A nanobody against a sand fly cystatin domain-containing protein

The starting design was a 121-residue nanobody that lay against its target, a cystatin domain-containing protein from Phlebotominae, using all three CDR loops and part of its framework. All structures and outcomes described here were computed from models of the interface, not measured.

Target sequence: MSSPSAPPSEQGIPGGHKHFQHEADEKFLALIEEQRENINGLVGGKFKLKKIVHVTKQVVSGILYHITAEFEGENQPAKFTFKLIDKPWDQPQERVFEHQRVE

Starting nanobody: QVQLVESGGGLVQAGGSLRLSCAASGFTGSILLVHWYRQAPGKEREWVAAIFMDDGTTHYADSVKGRFTISRDNAKNTVYLQMNSLKPEDTAVYYCNVDAETGPNYLRDYWGQGTQVTVSA

Predicted complex (target, then binder):
């Protein structure tokens, strides 16, 4: 029973999520700007998206992004995770969902 | 070196047809999902159609359903957009966008350079 330590970000994560370098990706950045108001609304409206920190990407019945981002707030900054689905053939639905405050 | 080359655009009268091609080369991993987008002058880029490369499932924007057909030739690593019953409002630069694996546990998307489609009355 030897269990090598995995980096904390990899422990308990099922396969299927892929690394994604988001910083210069034109399609992704356009999606973020399109969804900016919905992203801010998802996390409560008191916070405004400041910086995307980390993104993983998964091909499902569309493209699923798992996003960690920093938000500016009135008193203190916050960090949230959330999901964004890119599925243009579907009806308008909530495209950002499943938020969780991390800091 | 990854390359996406669109071709097949041109000038056509309303009611006519064109077939666009998106030829992919230099990919080291699997191509998973191919889209066509278009952008008309002064408008935002809009999604047109998509095909999943593994099972061939297709999807279309409402504005093109019944007139456009996306298809694939996996042996040539090429995706096609057959455009029938063209209308002046179909005038745009058409782009392919490819979602592909690019190494262990990495996904990226790539854009072609675009091909102009002009539909005259």
């Amino acid at each position: 029973m030897s269990s090598p330590s995995a980096p904390p970000s990899e422990q308990g994560i099922p396969g299927g999520h892929k690394h994604f370098q988001h910083e210069a990706d034109e399609k992704f950045l356009a999606l973020i700007e399109e969804q900016r108001e919905n992203i801010n609304g998802l996390v409560g409206g008191k916070f405004k998206l400041k910086k995307i920190v980390h993104v993983t990407k998964q091909v499902v019945s569309g493209i699923l992004y798992h996003i960690t981002a920093e938000f500016e707030g009135e008193n203190q900054p916050a960090k949230f995770t959330f999901k964004l689905i890119d599925k243009p053939w579907d009806q308008p639905q909530e495209r950002v969902f499943e938020h969780q405050r991390v800091e | 070196q990854v390359q996406l080359v669109e071709s097949g655009g041109g000038l056509v009268q309303a009611g006519g047809s064109l077939r666009l091609s998106c030829a992919a080369s230099g990919f080291t991993g699997s191509i998973l999902l191919v889209h066509w987008y278009r952008q008309a002058p002064g408008k935002e880029r809009e999604w047109v159609a998509a095909i999943f490369m593994d099972d061939g499932t297709t999807h279309y924007a409402d504005s093109v359903k019944g007139r456009f057909t996306i298809s694939r030739d996996n042996a040539k690593n090429t995706v096609y957009l057959q455009m029938n019953s063209l209308k002046p409002e179909d005038t745009a630069v058409y782009y392919c966008n490819v979602d592909a694996e690019t190494g262990p546990n990495y996904l990226r998307d790539y854009w072609g350079q675009g091909t102009q489609v002009t539909v005259s009355a």

With each chain numbered sequentially, the binder's CDR3 ran along a target loop, N105 and L107 forming backbone hydrogen bonds with target H19. Binder D99, E101 and D109 made salt bridges among the target lysines K18, K27 and K57, and framework R45 paired with target E26. Binder W47, A50, F52 and H59 gathered around target W89, while L32 and L33 of CDR1 rested on target V59 and I63.

The P104D variant, altered in CDR3, was expected to bind more tightly than the starting design. Neither proline nor aspartate kept a steady contact with the target, but their neighbours gained some: N105 hydrogen-bonded to target K18 and leaned on H19, and binder Y106 met target F20. Removing the proline ring may have let the loop settle differently, or the added negative charge may have suited the lysine-bearing surface. This variant became the current lead.

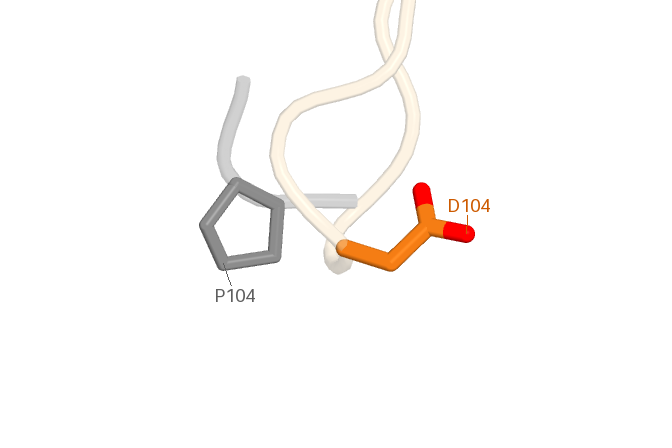
P104D, with the old side chain in gray and the new in orange; target residues, blue in other close-ups, are too distant to be drawn. Throughout, dashed lines are the polar contacts of just the one model drawn; some don't hold up in repeat predictions, and the text doesn't count them.

With L107V in place in CDR3, the target was predicted to be engaged far worse than by the current lead. Leucine had spanned target K18, K57, Q58 and V59. Valine kept the lysine contacts and the backbone bond to target H19 but fell short of Q58 and V59. Although binder L33 now touched V59, that apparently could not replace the reach of leucine, which was retained.

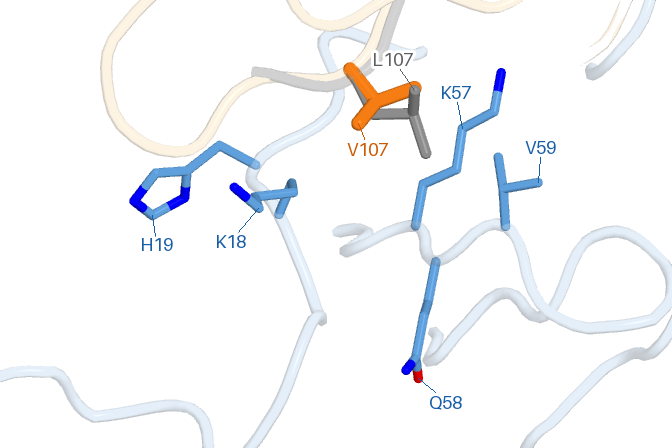
L107V beside target K18, H19, K57, Q58 and V59.

In the F52Y variant, changed in CDR2, the binder's modelled hold on the target was stronger. Phenylalanine had lain against target V59, S61 and W89. Tyrosine gave up the S61 contact, kept the other two, and hydrogen-bonded to the backbone of target V60 and G62. Its hydroxyl probably satisfied exposed peptide groups in that loop while the ring went on covering nonpolar surface. The swap joined P104D in the current lead.

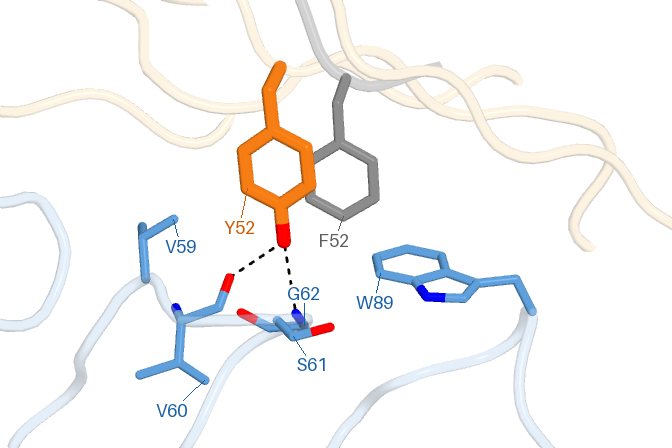
F52Y with target V59, V60, S61, G62 and W89.

Taken as a single swap in CDR3, R108E was predicted to give tighter binding than the current lead. Arginine had only grazed target Q21 and K57. Glutamate settled against target F20 and Q21 and hydrogen-bonded to both the backbone and the side chain of Q21. These gains, perhaps helped by removing a positive charge near K57, seemed to outweigh the proximity of the similarly charged target D25. R108E was carried forward.

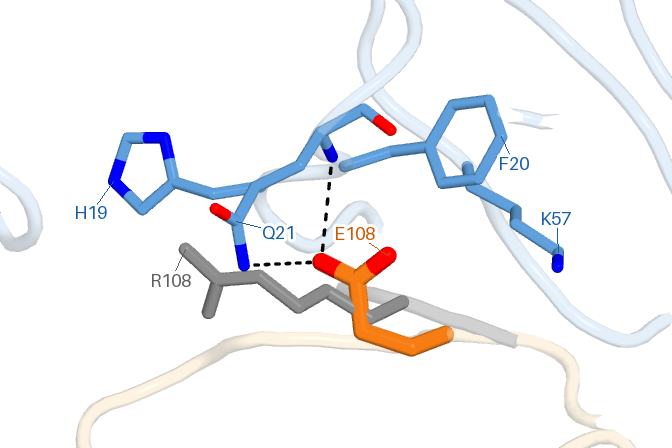
R108E among target H19, F20, Q21 and K57.

For N105R, also in CDR3, computed binding stayed put. Arginine made the same backbone bond to target H19 that asparagine had made in the current lead, an interaction that needs no particular side chain. Binder D104 gained a hydrogen bond involving backbone with target K18, to no evident benefit, and the swap was not kept.

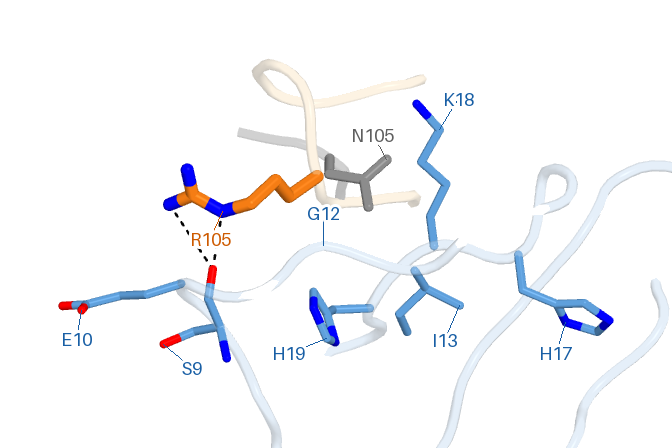
N105R near target E10, I13, H17, K18 and H19.

One would expect the L33I variant, altered in CDR1, to bind about as tightly as the current lead. Either isomer rested on target I63. Elsewhere, binder N105 gained a hydrogen bond to target K18, while binder Y52 lost touch with target V59 and binder L107 with target Q58 and V59. These shifts may have been minor or may have offset one another. Leucine stayed.

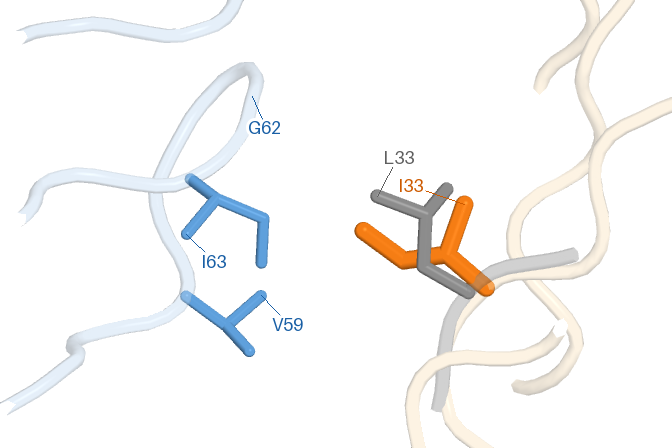
L33I beside target V59, G62 and I63.

With N105D in place, the target was engaged, by prediction, about as well as by the current lead. Aspartate closely matches asparagine in shape and preserved the main-chain bond to target H19. Its charge found no steady partner, even with target K18 in the vicinity, and the lead was unchanged.

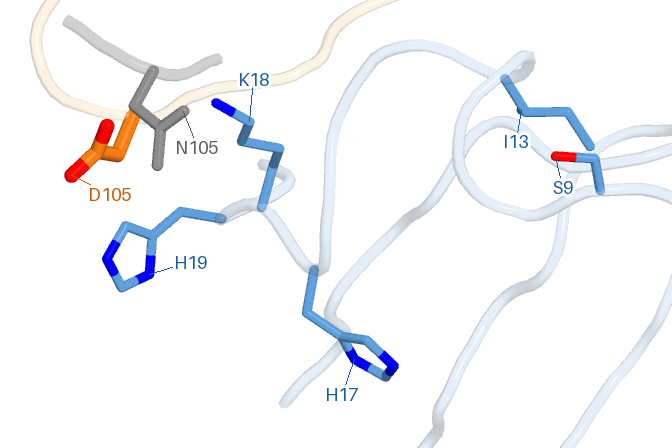
N105D near target I13, H17, K18 and H19.

In the N105L variant, the binder's computed hold was essentially the same as the lead's. The backbone link to target H19 persisted, and leucine picked up no packing of its own. A nonpolar side chain generally helps when it has a surface to bury itself against, and this one apparently found none. It was not adopted.

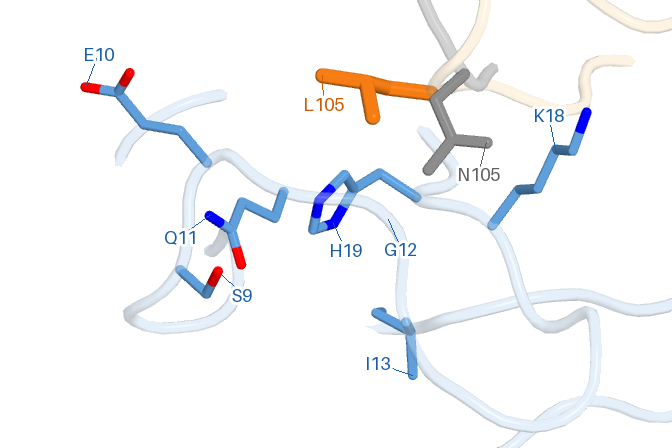
N105L with target S9 through I13, K18 and H19.

Taken alone, N105G was expected to leave binding about level with the current lead. Glycine has no side chain and allows the backbone more freedom, yet the bond to target H19 held. This suggested that the asparagine side chain was contributing little, though its removal offered no gain and was not carried forward.

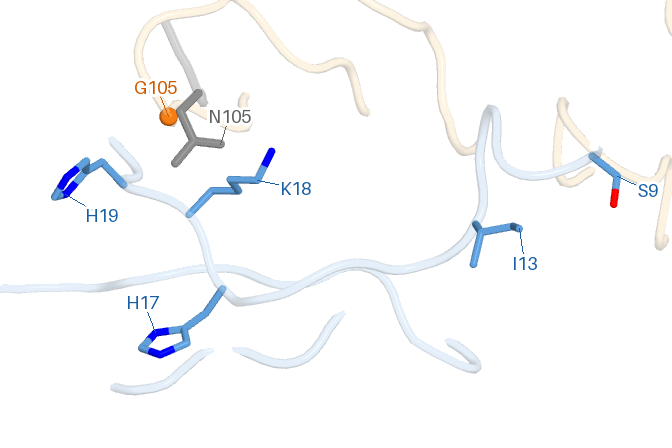
N105G near target S9, I13, H17, K18 and H19.

For L32I in CDR1, predicted binding hardly moved. Isoleucine covered target V59 as leucine had. As with L33I, binder Y52 slipped off target V59, and binder L107 off target Q58 and V59. Since those losses were tolerated here, the same missing contacts could not fully explain the large setback with L107V. The lead kept L32.

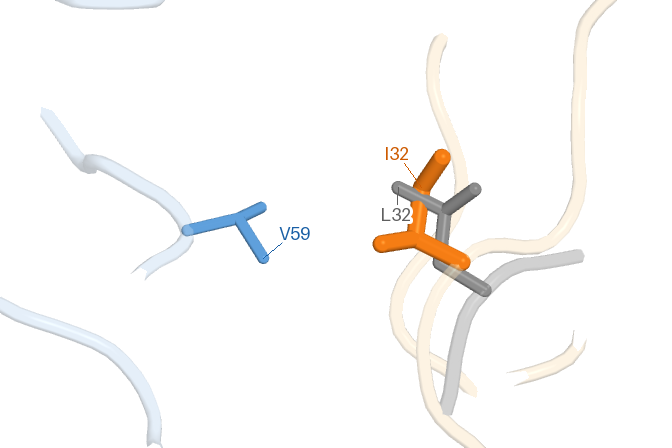
L32I against target V59.

The N105Q variant was expected to bind about as tightly as the current lead. Lengthening the amide side chain by one carbon left the backbone bond to target H19 as the residue's only steady contact. The hydrogen bond between binder D104 and target K18 seen with N105R reappeared, again without apparent advantage, and asparagine remained.

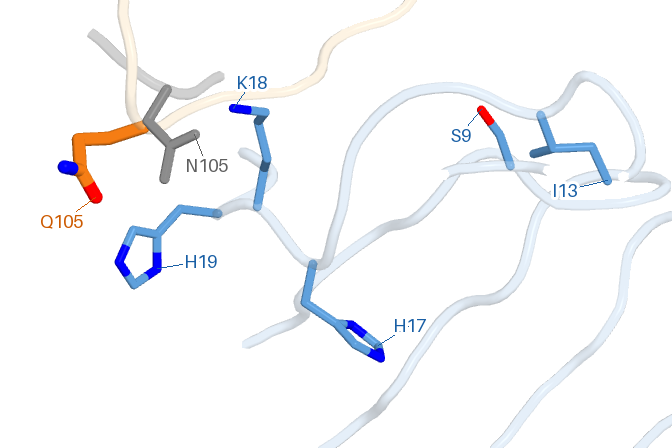
N105Q near target I13, H17, K18 and H19.

With D109E in place in CDR3, the modelled binder engaged the target worse than the current lead did. Aspartate had formed a salt bridge with target K57 while lying against K27. The longer glutamate bridged to K27 instead and pressed against target D25, a like charge that was already close. Binder D99 lost its own salt bridge to K27, and binder N97 its packing there. Although binder E108 was no longer near D25, the extra carbon seemed to have upset a closely fitted network of charges. D109 was retained.

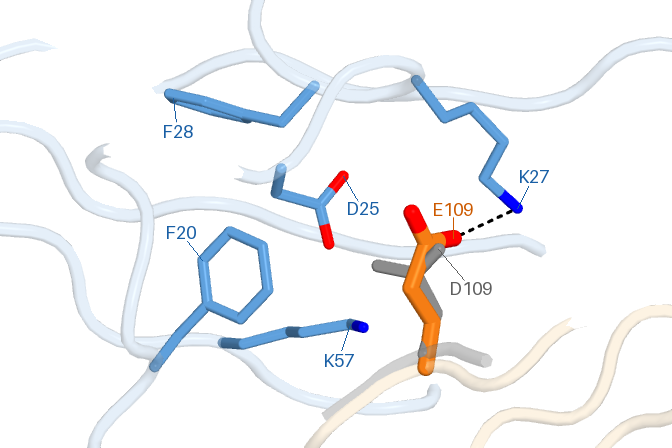
D109E among target F20, D25, K27, F28 and K57.

In the H59N variant, changed in CDR2, the predicted hold on the target was far weaker. Both histidine and asparagine touched target W89, so the contacts alone did not explain the drop. An imidazole ring may fit against tryptophan better than a small amide can, but that remained an inference. The lead kept its histidine.

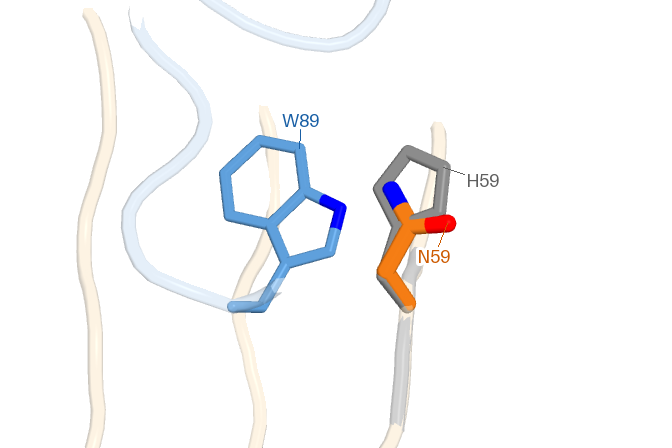
H59N beside target W89, with the old binder laid onto the new pose.

On its own, the N105S swap was predicted to match the current lead in binding. Serine, small and polar, maintained the backbone bond to target H19 and added nothing further, in keeping with a position that works through its main chain. It was not taken up.

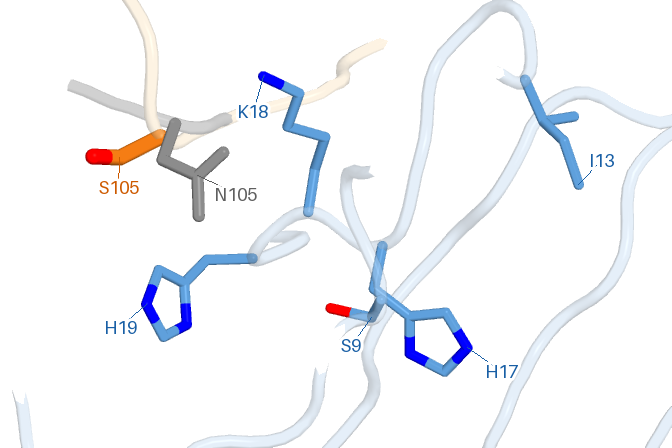
N105S near target S9, I13, H17, K18 and H19.

For E108V, computed binding went down. Valine merely brushed target K57, giving up glutamate's packing on target F20 and Q21 and its hydrogen bonds to Q21. Relief from the like charge of target D25 evidently did not compensate. Since both arginine and neutral valine fared worse than glutamate, its advantage probably went beyond the removal of a positive charge. E108 stayed.

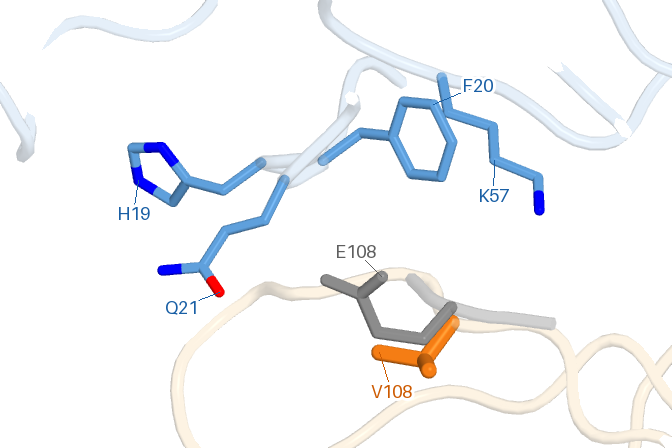
E108V among target H19, F20, Q21 and K57.

One would expect the Y106T variant, altered in CDR3, to bind about as well as the current lead. Tyrosine had lain across target H19 and Q21, whereas threonine made only glancing contact with target K18 and H19. Binder E108 also lost its hydrogen bond to the Q21 side chain. Neither that bond nor the aromatic packing appeared essential, though the contacts did not show why their loss cost so little. The lead was unchanged.

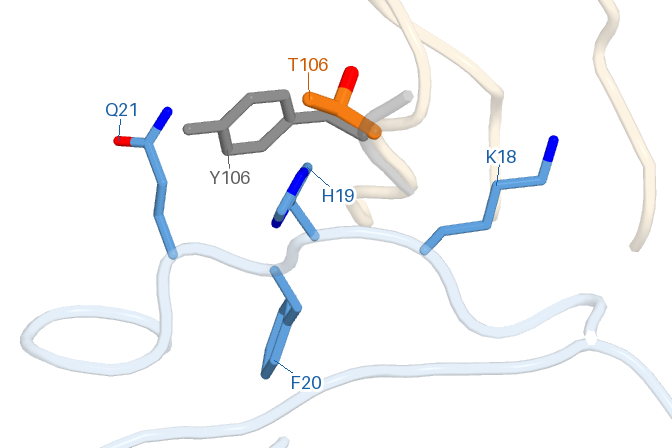
Y106T beside target K18, H19, F20 and Q21.

The best design overall was P104D/F52Y/R108E. It was predicted to bind far better than the starting nanobody, and its interface was modelled with confidence.

Final sequence: QVQLVESGGGLVQAGGSLRLSCAASGFTGSILLVHWYRQAPGKEREWVAAIYMDDGTTHYADSVKGRFTISRDNAKNTVYLQMNSLKPEDTAVYYCNVDAETGDNYLEDYWGQGTQVTVSA

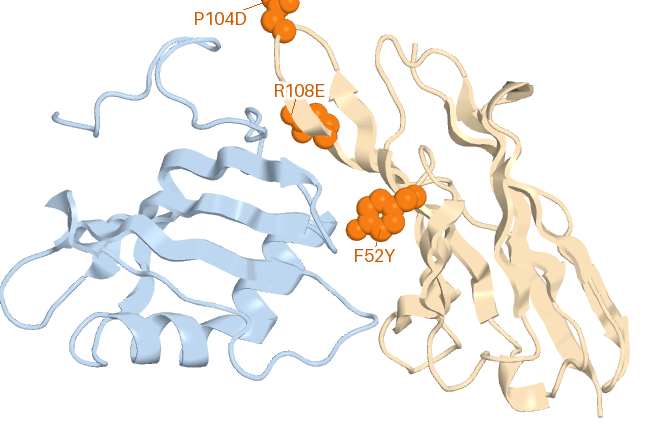
The whole final complex, with the target in pale blue, the binder in pale orange and the side chains changed by P104D/F52Y/R108E as orange spheres.

Around target W89 and the V59 to G62 segment, the predictions favored ring side chains on the binder: histidine at 59, and at 52 a tyrosine able both to pack and to hydrogen-bond to the target backbone. In CDR3 they favored aspartate over proline at 104, a nonpolar side chain with the reach of leucine at 107, glutamate at 108 to meet target F20 and Q21, and the short acid aspartate at 109 to pair with target K57. Binder position 105 held target H19 through its backbone and accepted every residue tried, while 32 and 33 each tolerated isoleucine and 106 tolerated threonine. The changes to avoid, by these predictions, were above all valine at 107 and asparagine at 59, followed by valine or arginine at 108 and the longer acid at 109.